# Side-chain substitutions in a minibinder against Gamasina cytidine deaminase

The target was cytidine deaminase from Gamasina mites, a member of the enzyme family that converts cytidine to uridine.

Target sequence: MATENELELLLKAAHEAKENSYSPYSKVKVGAAVLTQCGKILSGANVECASYGLGVCAERGLLTHAASRGFRSFKTIVVVSNLPEITPCGACRQFIVEFGTDIEVYTDCPVDGRGKPRKFGILELLPGAFTPRSLGTSGS

Starting minibinder, 90 residues: GLERILREQYREMRRLVREVAREFGVSEREARRLRERAFRRYRRRMRREYRELRRRGPSKKEIKKFLEKVEAYYLYAKVLVFRRLGFDPV

The two are predicted to dock like this:
């Protein structure tokens, strides 16, 4: 999975991306970064919409972008925010698991500089997940 | 001070929760119930932590850092309610 150095790079990228958040309504800033199997790091931030249901979380926006670039295999995703603690929403968990059941998820919310990253497996966050295998798809 | 911040946050949260509840079709009564529960827990925690901080004889810098923490916990309280209403910014 991700090395300590790769995790440090992911955290840096995610925190940098968080500052580009468009969140004028909730004021919640979320950044995410993903490590591909080939070693690339991509990042993104949440984008809110005046029609609240049309907003896109950092994770989904990032994975949509990565997939549109041709990436299909990911090792680790990091999610950071200006909140004291957070875990991905259900939609984001479902979107992550689409690309693999072994993806590591880290969250980092360093309010007052005291937090440390928390690690989860995606199946830990979404037990019994509906996956491509549930539809009989084996090549994803 | 803390009490002024909490009053301003309560007014904002009341307005925002009503707006979100309307968009997602949640009744005013249920939205109020969720908001009141979340804000009461948040406020109790911040008041307790602030009292503990004050007992230690804090510097102005320490108080300022605490008030920044208060803002982050307020955002968290909002997220917990928003998720229950159907709006998840995370």
């Amino acid at each position: 999975m991700a090395t300590e150095n790769e995790l440090e790079l992911l955290l840096k990228a995610a925190h940098e991306a968080k500052e580009n958040s468009y969140s004028p309504y909730s004021k919640v800033k979320v950044g995410a970064a993903v490590l591909t199997q080939c070693g690339k790091i991509l990042s993104g931030a949440n984008v809110e919409c005046a029609s609240y249901g049309l907003g896109v979380c950092a994770e989904r926006g990032l994975l949509t972008h990565a997939a549109s670039r041709g990436f299909r295999s990911f090792k680790t995703i990091v999610v950071v925010s200006n909140l004291p603690e957070i875990t991905p929403c259900g939609a984001c968990r479902q979107f992550i698991v689409e690309f693999g059941t072994d993806i590591e998820v880290y969250t980092d919310c360093p309010v007052d500089g005291r937090g440390k990253p928390r690690k989860f497996g995606i199946l830990e966050l979404l037990p019994g997940a509906f996956t491509p295998r549930s539809l009989g798809t084996s090549g994803s | 001070g803390l009490e002024r911040i909490l009053r301003e946050q309560y007014r904002e949260m009341r307005r925002l929760v009503r707006e979100v509840a309307r968009e997602f079709g949640v009744s005013e009564r249920e939205a109020r119930r969720l908001r009141e529960r979340a804000f009461r827990r948040y406020r109790r925690r911040m008041r307790r932590e602030y009292r503990e901080l004050r007992r230690r004889g804090p510097s102005k810098k320490e108080i300022k850092k605490f008030l920044e923490k208060v803002e982050a916990y307020y955002l968290y309280a909002k997220v917990l309610v928003f998720r229950r209403l159907g709006f998840d910014p995370v």

The site on the target consisted mostly of loops, including Tyr25 to Val28, Asn82 to Cys89, and Val111 with Asp112, together with helical residues such as Tyr52 and Gly53. The binder met it with its first and third helices and its terminal loop. All structures and binding outcomes described here came from computational prediction rather than experiment.

## 1. Round 1: E23A

Glu23, in the binder's first helix, hydrogen-bonded to target Ser51 and lay against Ser51 and Tyr52. With alanine there, predicted binding was about the same, and the starting design remained the running best. Ala23 touched only target Tyr52, suggesting that the bond to Ser51 had contributed little overall.

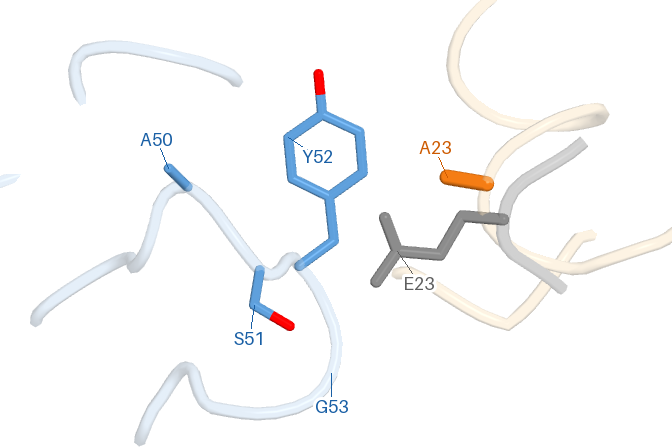
E23A beside target Ser51 and Tyr52, with the old side chain gray, the new one orange and target residues blue. Each close-up shows one of several predicted models, with close polar atoms joined by dashes; the description keeps to bonds found in a majority of the models.

## 2. Round 2: E23Q

The same glutamate, with its contacts to target Ser51 and Tyr52, was changed to glutamine. This variant was a better predicted binder and became the running best. Gln23 rested on target Tyr52 and hydrogen-bonded to the backbone of Ala50 and Tyr52, while binder Glu19 also reached Tyr52. An amide can donate hydrogen bonds as well as accept them, which probably suited this backbone better than a carboxylate did.

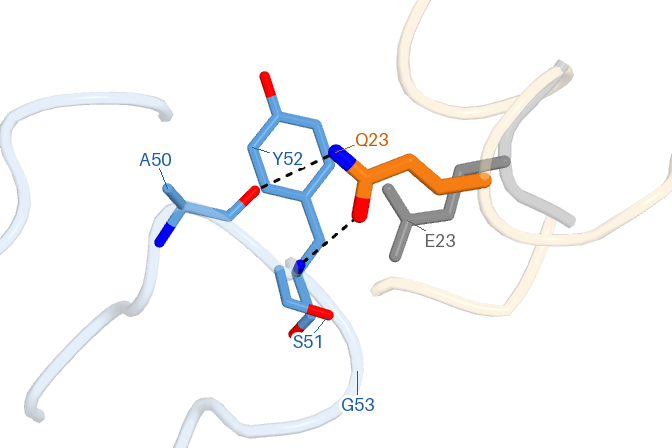
E23Q with target Ala50, Ser51 and Tyr52.

## 3. Round 3: D88N

Asp88, in the binder's terminal loop, sat against target Cys89. Asparagine made no appreciable difference to the prediction and was not kept. It preserved that contact, while binder Arg83 reached target Cys89 and binder Val90 reached target Val30. The negative charge appeared dispensable.

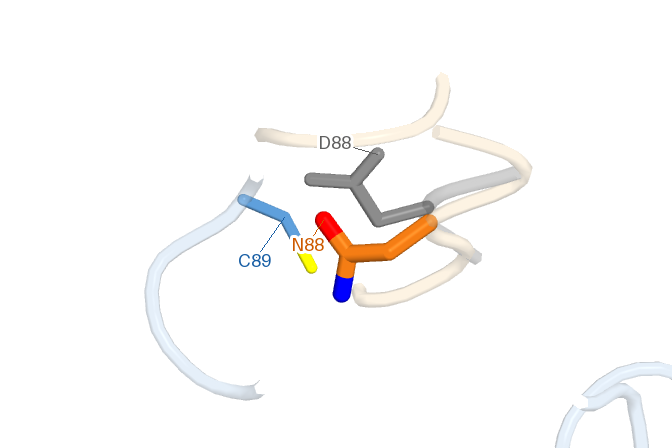
D88N next to target Cys89.

## 4. Round 4: F87I

In the running best, the binder's loop residue Phe87 leaned on target Tyr52. The isoleucine variant was a comparable predicted binder and was set aside. Ile87 still met Tyr52, although binder Pro89 lost target Ser26. A smaller hydrophobic side chain could apparently stand in for the phenyl ring.

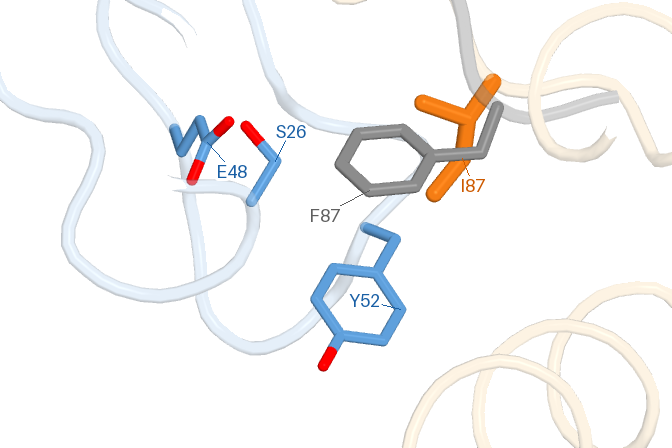
F87I with target Ser26, Glu48 and Tyr52.

## 5. Round 5: K69H

Lys69, in the binder's third helix, only grazed target Asp112. Histidine left predicted binding much as it was, so the lysine stayed. His69 hydrogen-bonded to Asp112, but binder Ala72 lost target Val111, and the two changes may have cancelled.

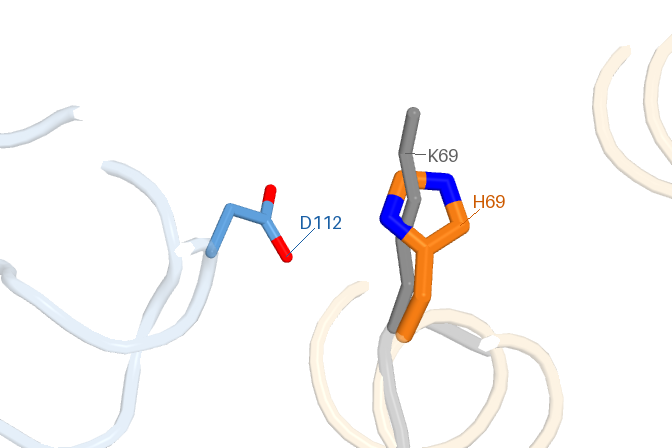
K69H near target Asp112.

## 6. Round 6: V20T + D88Y + P89S + V90R

Binder Val20 touched target Tyr52. In the binder's loop, Asp88 touched target Cys89, Pro89 met Ser26 and Val28, and Val90 met Ile86. Replacing all four gave a far poorer predicted binder, which was rejected. No reliable binding arrangement emerged. Making nonpolar contact residues polar may have been costly, but no single substitution could be blamed.

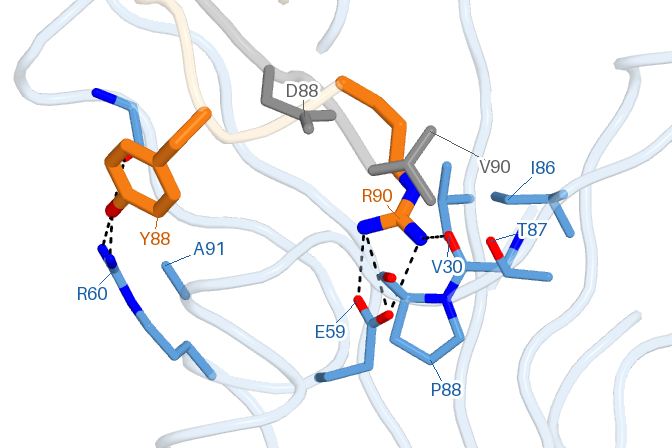
V90R and D88Y among target Val30, Glu59, Arg60 and Ile86.

## 7. Round 7: F87W

Binder Phe87, resting on target Tyr52, was enlarged to tryptophan. The result was a better predicted binder and took over as the running best. Trp87 spread across target Ser26, Glu48 and Tyr52 and hydrogen-bonded to the Tyr52 backbone. Binder Leu16 also gained Tyr52, while binder Pro89 lost target Val28. The indole probably helped by offering a broader surface and a hydrogen-bond donor, which phenylalanine and isoleucine both lacked.

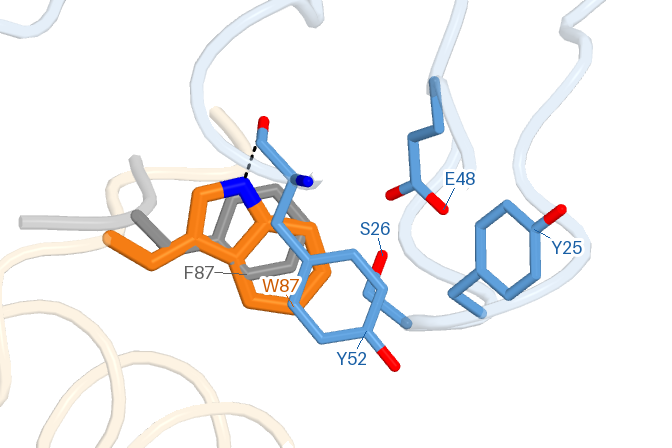
F87W with target Tyr25, Ser26, Glu48 and Tyr52.

## 8. Round 8: Y73I + L75Y + Y76I + D88V

In the binder's third helix, Tyr73 covered target Pro84, Leu75 met Lys27, and Tyr76 lay on Pro84 and Glu85, hydrogen-bonding to the latter. Binder Asp88 touched target Cys89. Together the substitutions made a much poorer predicted binder and were discarded. The complex could not be modelled with confidence. Losing both aromatic rings over target Pro84 was a plausible cause, though it was never tested separately.

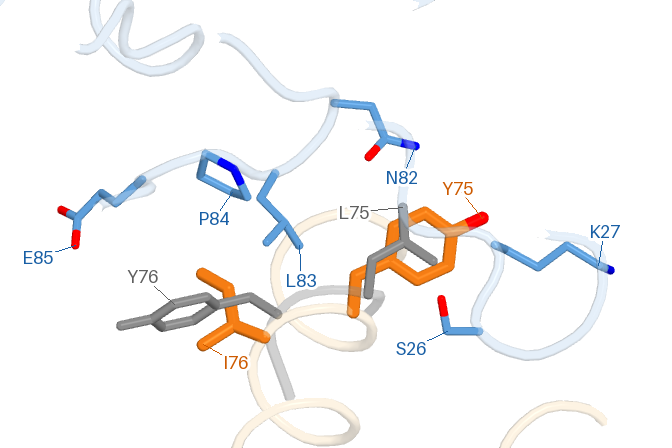
L75Y and Y76I facing target Lys27, Pro84 and Glu85.

## 9. Round 9: R56K

Arg56, in the binder's second helix, had no consistent contact with the target. The prediction was essentially unchanged with lysine, and the running best stood. Lys56 likewise stayed clear of the target and preserved the positive charge.

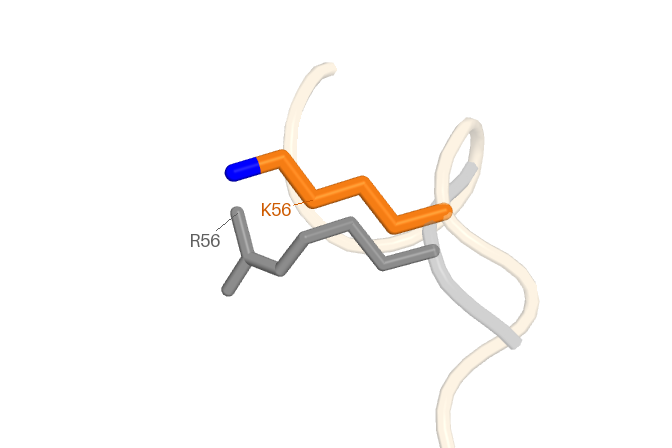
R56K, with no target residue near enough to be drawn.

## 10. Round 10: Q23S

Binder Gln23 lay on target Tyr52 and bonded to the backbone of Ala50 and Tyr52. Serine produced a poorer predicted binder and was not adopted. Ser23 still touched Tyr52, but both hydrogen bonds disappeared, as did the contact from binder Leu16. Serine, although polar, was probably too short to reach the backbone.

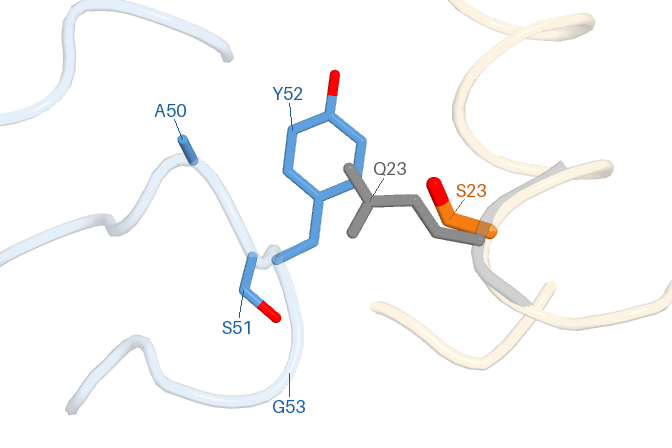
Q23S beside target Ala50 and Tyr52.

## 11. Round 11: K69V

Binder Lys69 now brushed target Val111 and Asp112. The valine variant was neither a better nor a poorer predicted binder, and it was passed over. Val69 settled against Asp112, but, as with histidine, closer contact at this edge brought no evident benefit.

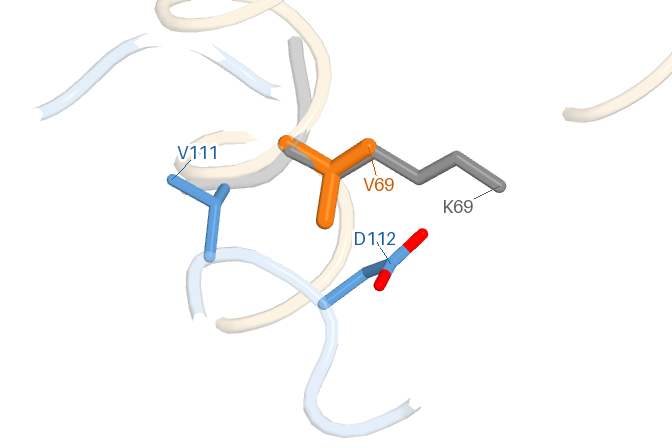
K69V near target Val111 and Asp112.

## 12. Round 12: F24M + E68L + K69N + F82M

Binder Phe24 lay against target Tyr52 and Gly53, and binder Phe82 against target Ser26. Binder Lys69 skimmed target Val111 and Asp112, while Glu68 made no lasting contact. The combination was a poorer predicted binder and was dropped. Met24 scarcely reached its partners, Leu68 stayed clear, and Asn69 grazed target Asp112. Met82 held target Ser26, and binder Pro89 regained target Val28. Looser packing at position 24 was a possible explanation, although its effect was not isolated.

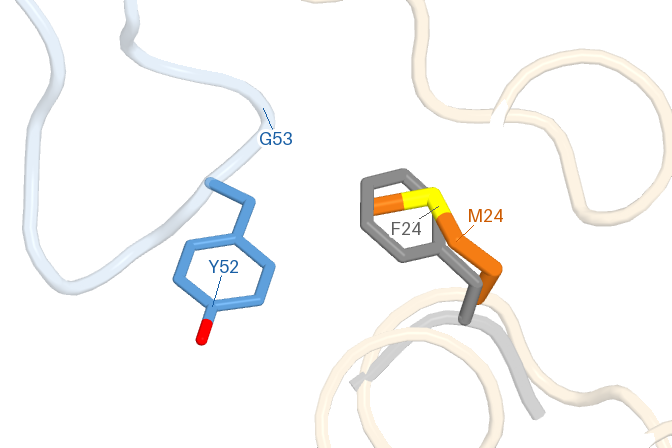
F24M with target Tyr52 and Gly53.

## 13. Round 13: V20I + A72D + D88E + P89Q

Binder Val20, Ala72, Asp88 and Pro89 touched target Tyr52, Val111, Cys89 and Ser26, respectively. A far poorer predicted binder resulted, leaving the running best in place. Ile20 kept Tyr52, but Asp72 left Val111 and Glu88 made only glancing contacts. Gln89 shifted to target Gly55 and bonded to the Gly53 backbone. Despite some gains elsewhere, binder Leu16 lost target Tyr52 and binder Val90 lost target Ile86. A charge introduced beside Val111 and a rearranged loop may both have contributed.

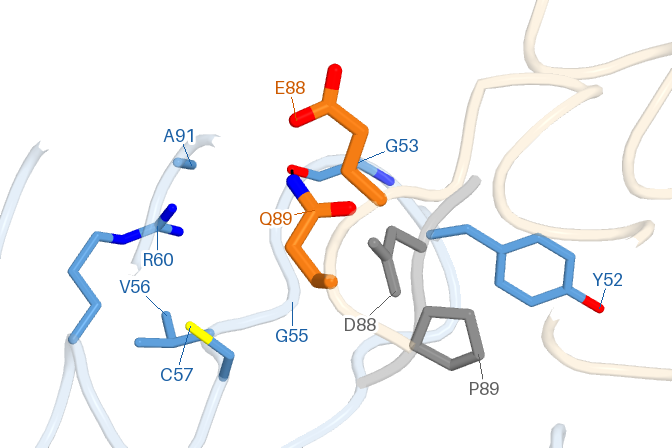
P89Q and D88E near target Gly53, Gly55 and Ala91.

## 14. Round 14: K78V

Lys78, in the binder's third helix, hydrogen-bonded to the backbone of target Ser26. With valine the design was a poorer predicted binder, so lysine was retained. Val78 made no stable contact, and binder Leu16 lost target Tyr52. The short nonpolar side chain could not replace the hydrogen bond, which likely explained the decline.

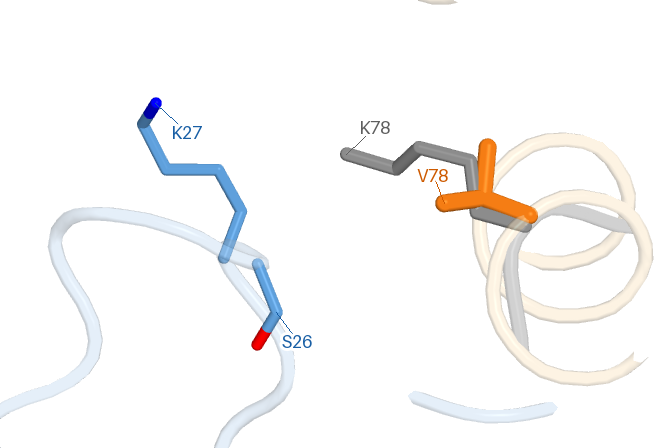
K78V opposite target Ser26 and Lys27.

## 15. Round 15: V20I + Y50W + L75M + R84H

Binder Val20 touched target Tyr52 and binder Leu75 touched target Lys27, whereas binder Tyr50 and Arg84 had no regular partners on the target. This variant was a much poorer predicted binder and was not pursued. Ile20 and Met75 kept their contacts, and Trp50 and His84 gained none. Binder Val79 picked up target Val28, while binder Leu16 lost Tyr52. These modest shifts did not explain so large a decline.

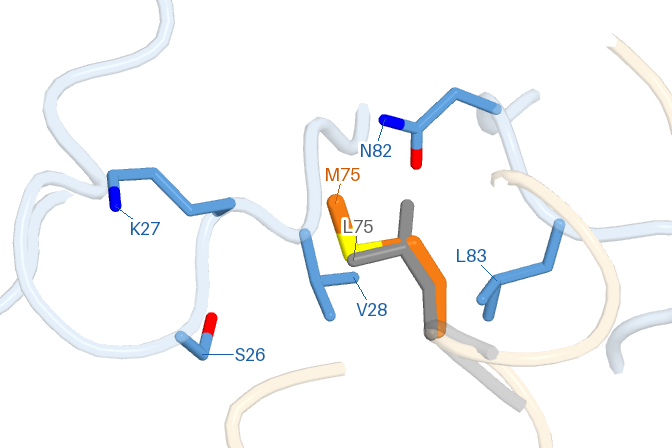
L75M beside target Lys27 and Val28.

## 16. Round 16: L16Y + Q23H + A72P + V90F

Binder Leu16 and Gln23 both met target Tyr52, with Gln23 also making its backbone bonds. Binder Ala72 touched target Val111, and binder Val90 touched target Ile86. The substitutions yielded a far poorer predicted binder and were rejected. Tyr16 moved to target Tyr25, His23 lost the hydrogen bonds, and Pro72 kept Val111. Phe90 added target Val28, Val30 and Ser81, but the binder's Phe24, Lys78 and Val79 lost target Gly53, Ser26 and Leu83, respectively. The missing bonds, or distortion of the third helix by proline, may have outweighed the extra packing.

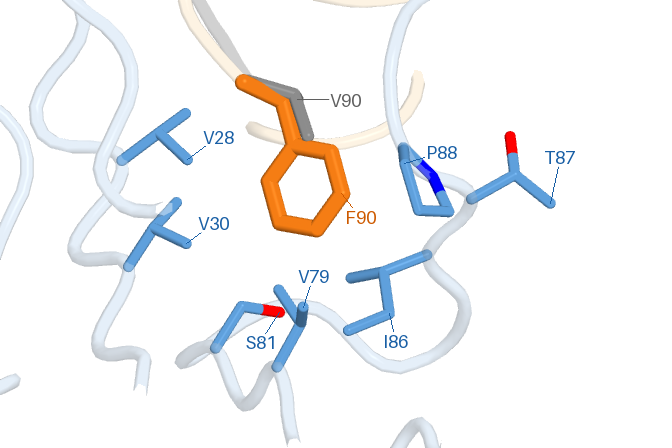
V90F among target Val28, Val30, Ser81 and Ile86.

## 17. Round 17: Q23K + A72K + L75Q + D88E

Binder Gln23 bonded to the backbone of target Ala50 and Tyr52, while binder Ala72, Leu75 and Asp88 touched target Val111, Lys27 and Cys89, respectively. The new design was a much poorer predicted binder and was discarded. It had no dependable placement on the target. Removing the amide while making two nonpolar contacts polar could account for this, though the individual effects were unresolved.

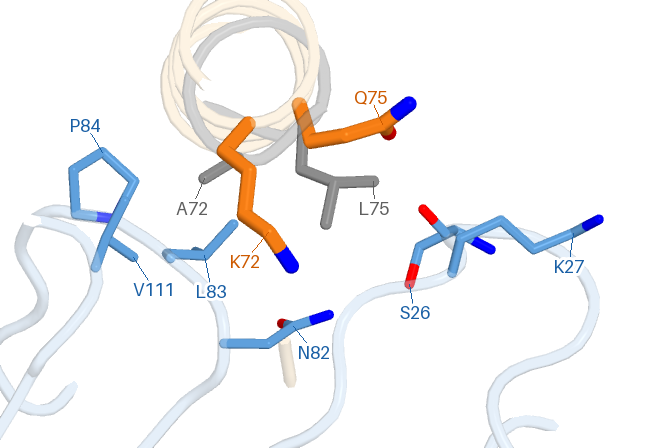
A72K and L75Q facing target Lys27, Pro84 and Val111.

## 18. Round 18: L16I + R56K + K69V + D88N

Binder Leu16 rested on target Tyr52, and binder Arg56 stood clear of the target. Binder Lys69 grazed target Val111 and Asp112, and binder Asp88 touched target Cys89. Combined, the substitutions gave a better predicted binder, which became the running best. Ile16 contacted both target Tyr25 and Tyr52, Val69 lay against Asp112, Asn88 only brushed Cys89, and Lys56 remained uninvolved. The other three substitutions had each been neutral alone, which pointed to L16I, but it was never tested singly and a joint effect remained possible.

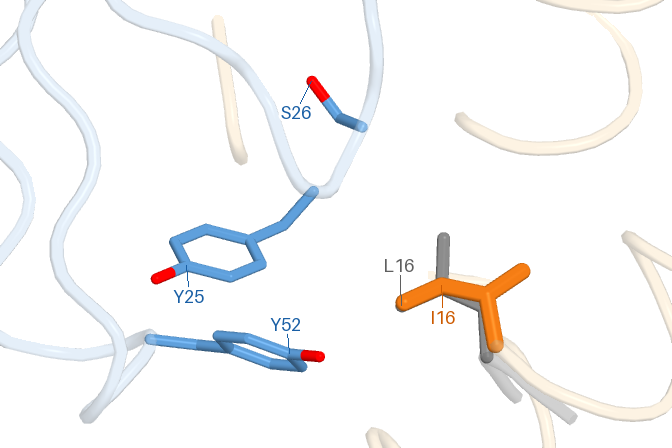
L16I with target Tyr25 and Tyr52.

## The best design and what the target favored

The design from round 18 was the best overall, carrying L16I + E23Q + R56K + K69V + F87W + D88N. It was a far better predicted binder than the starting design, with a confidently modelled interface.

Final sequence: GLERILREQYREMRRIVREVARQFGVSEREARRLRERAFRRYRRRMRREYRELRRKGPSKKEIKKFLEVVEAYYLYAKVLVFRRLGWNPV

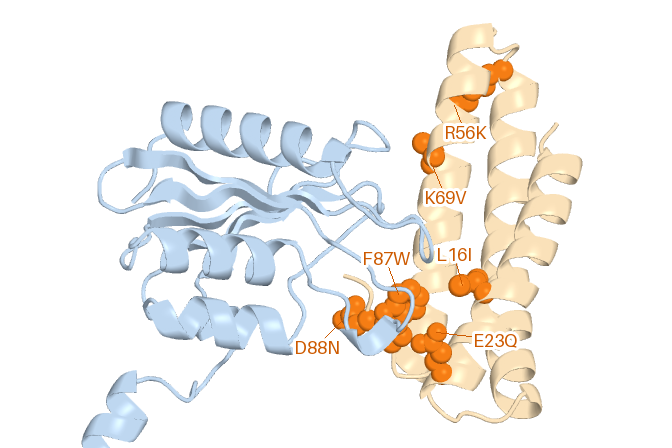
The whole final complex, with the target pale blue, the binder pale orange and side chains that differ from the start shown as orange spheres.

The predictions favored a binder that surrounded target Tyr52, using Ile16, Glu19, Val20, Gln23, Phe24 and Trp87. The clearest preferences were for side chains that bonded to the target's backbone: an amide at position 23 for Ala50 and Tyr52, an indole at 87 for Tyr52, and a long donor such as lysine at 78 for Ser26.

The other supporting contacts were varied only in groups, so their requirements were less certain. The better designs kept tyrosines at binder positions 73 and 76 over target Pro84, alanine at 72 against Val111, leucine at 75 against Lys27, and nonpolar Pro89 and Val90 in the binder's loop. Positions 56, 69 and 88 tolerated the single substitutions tried. The predictions argued against shortening Gln23 or Lys78 and against replacing several established packing residues at once, even when new contacts appeared elsewhere.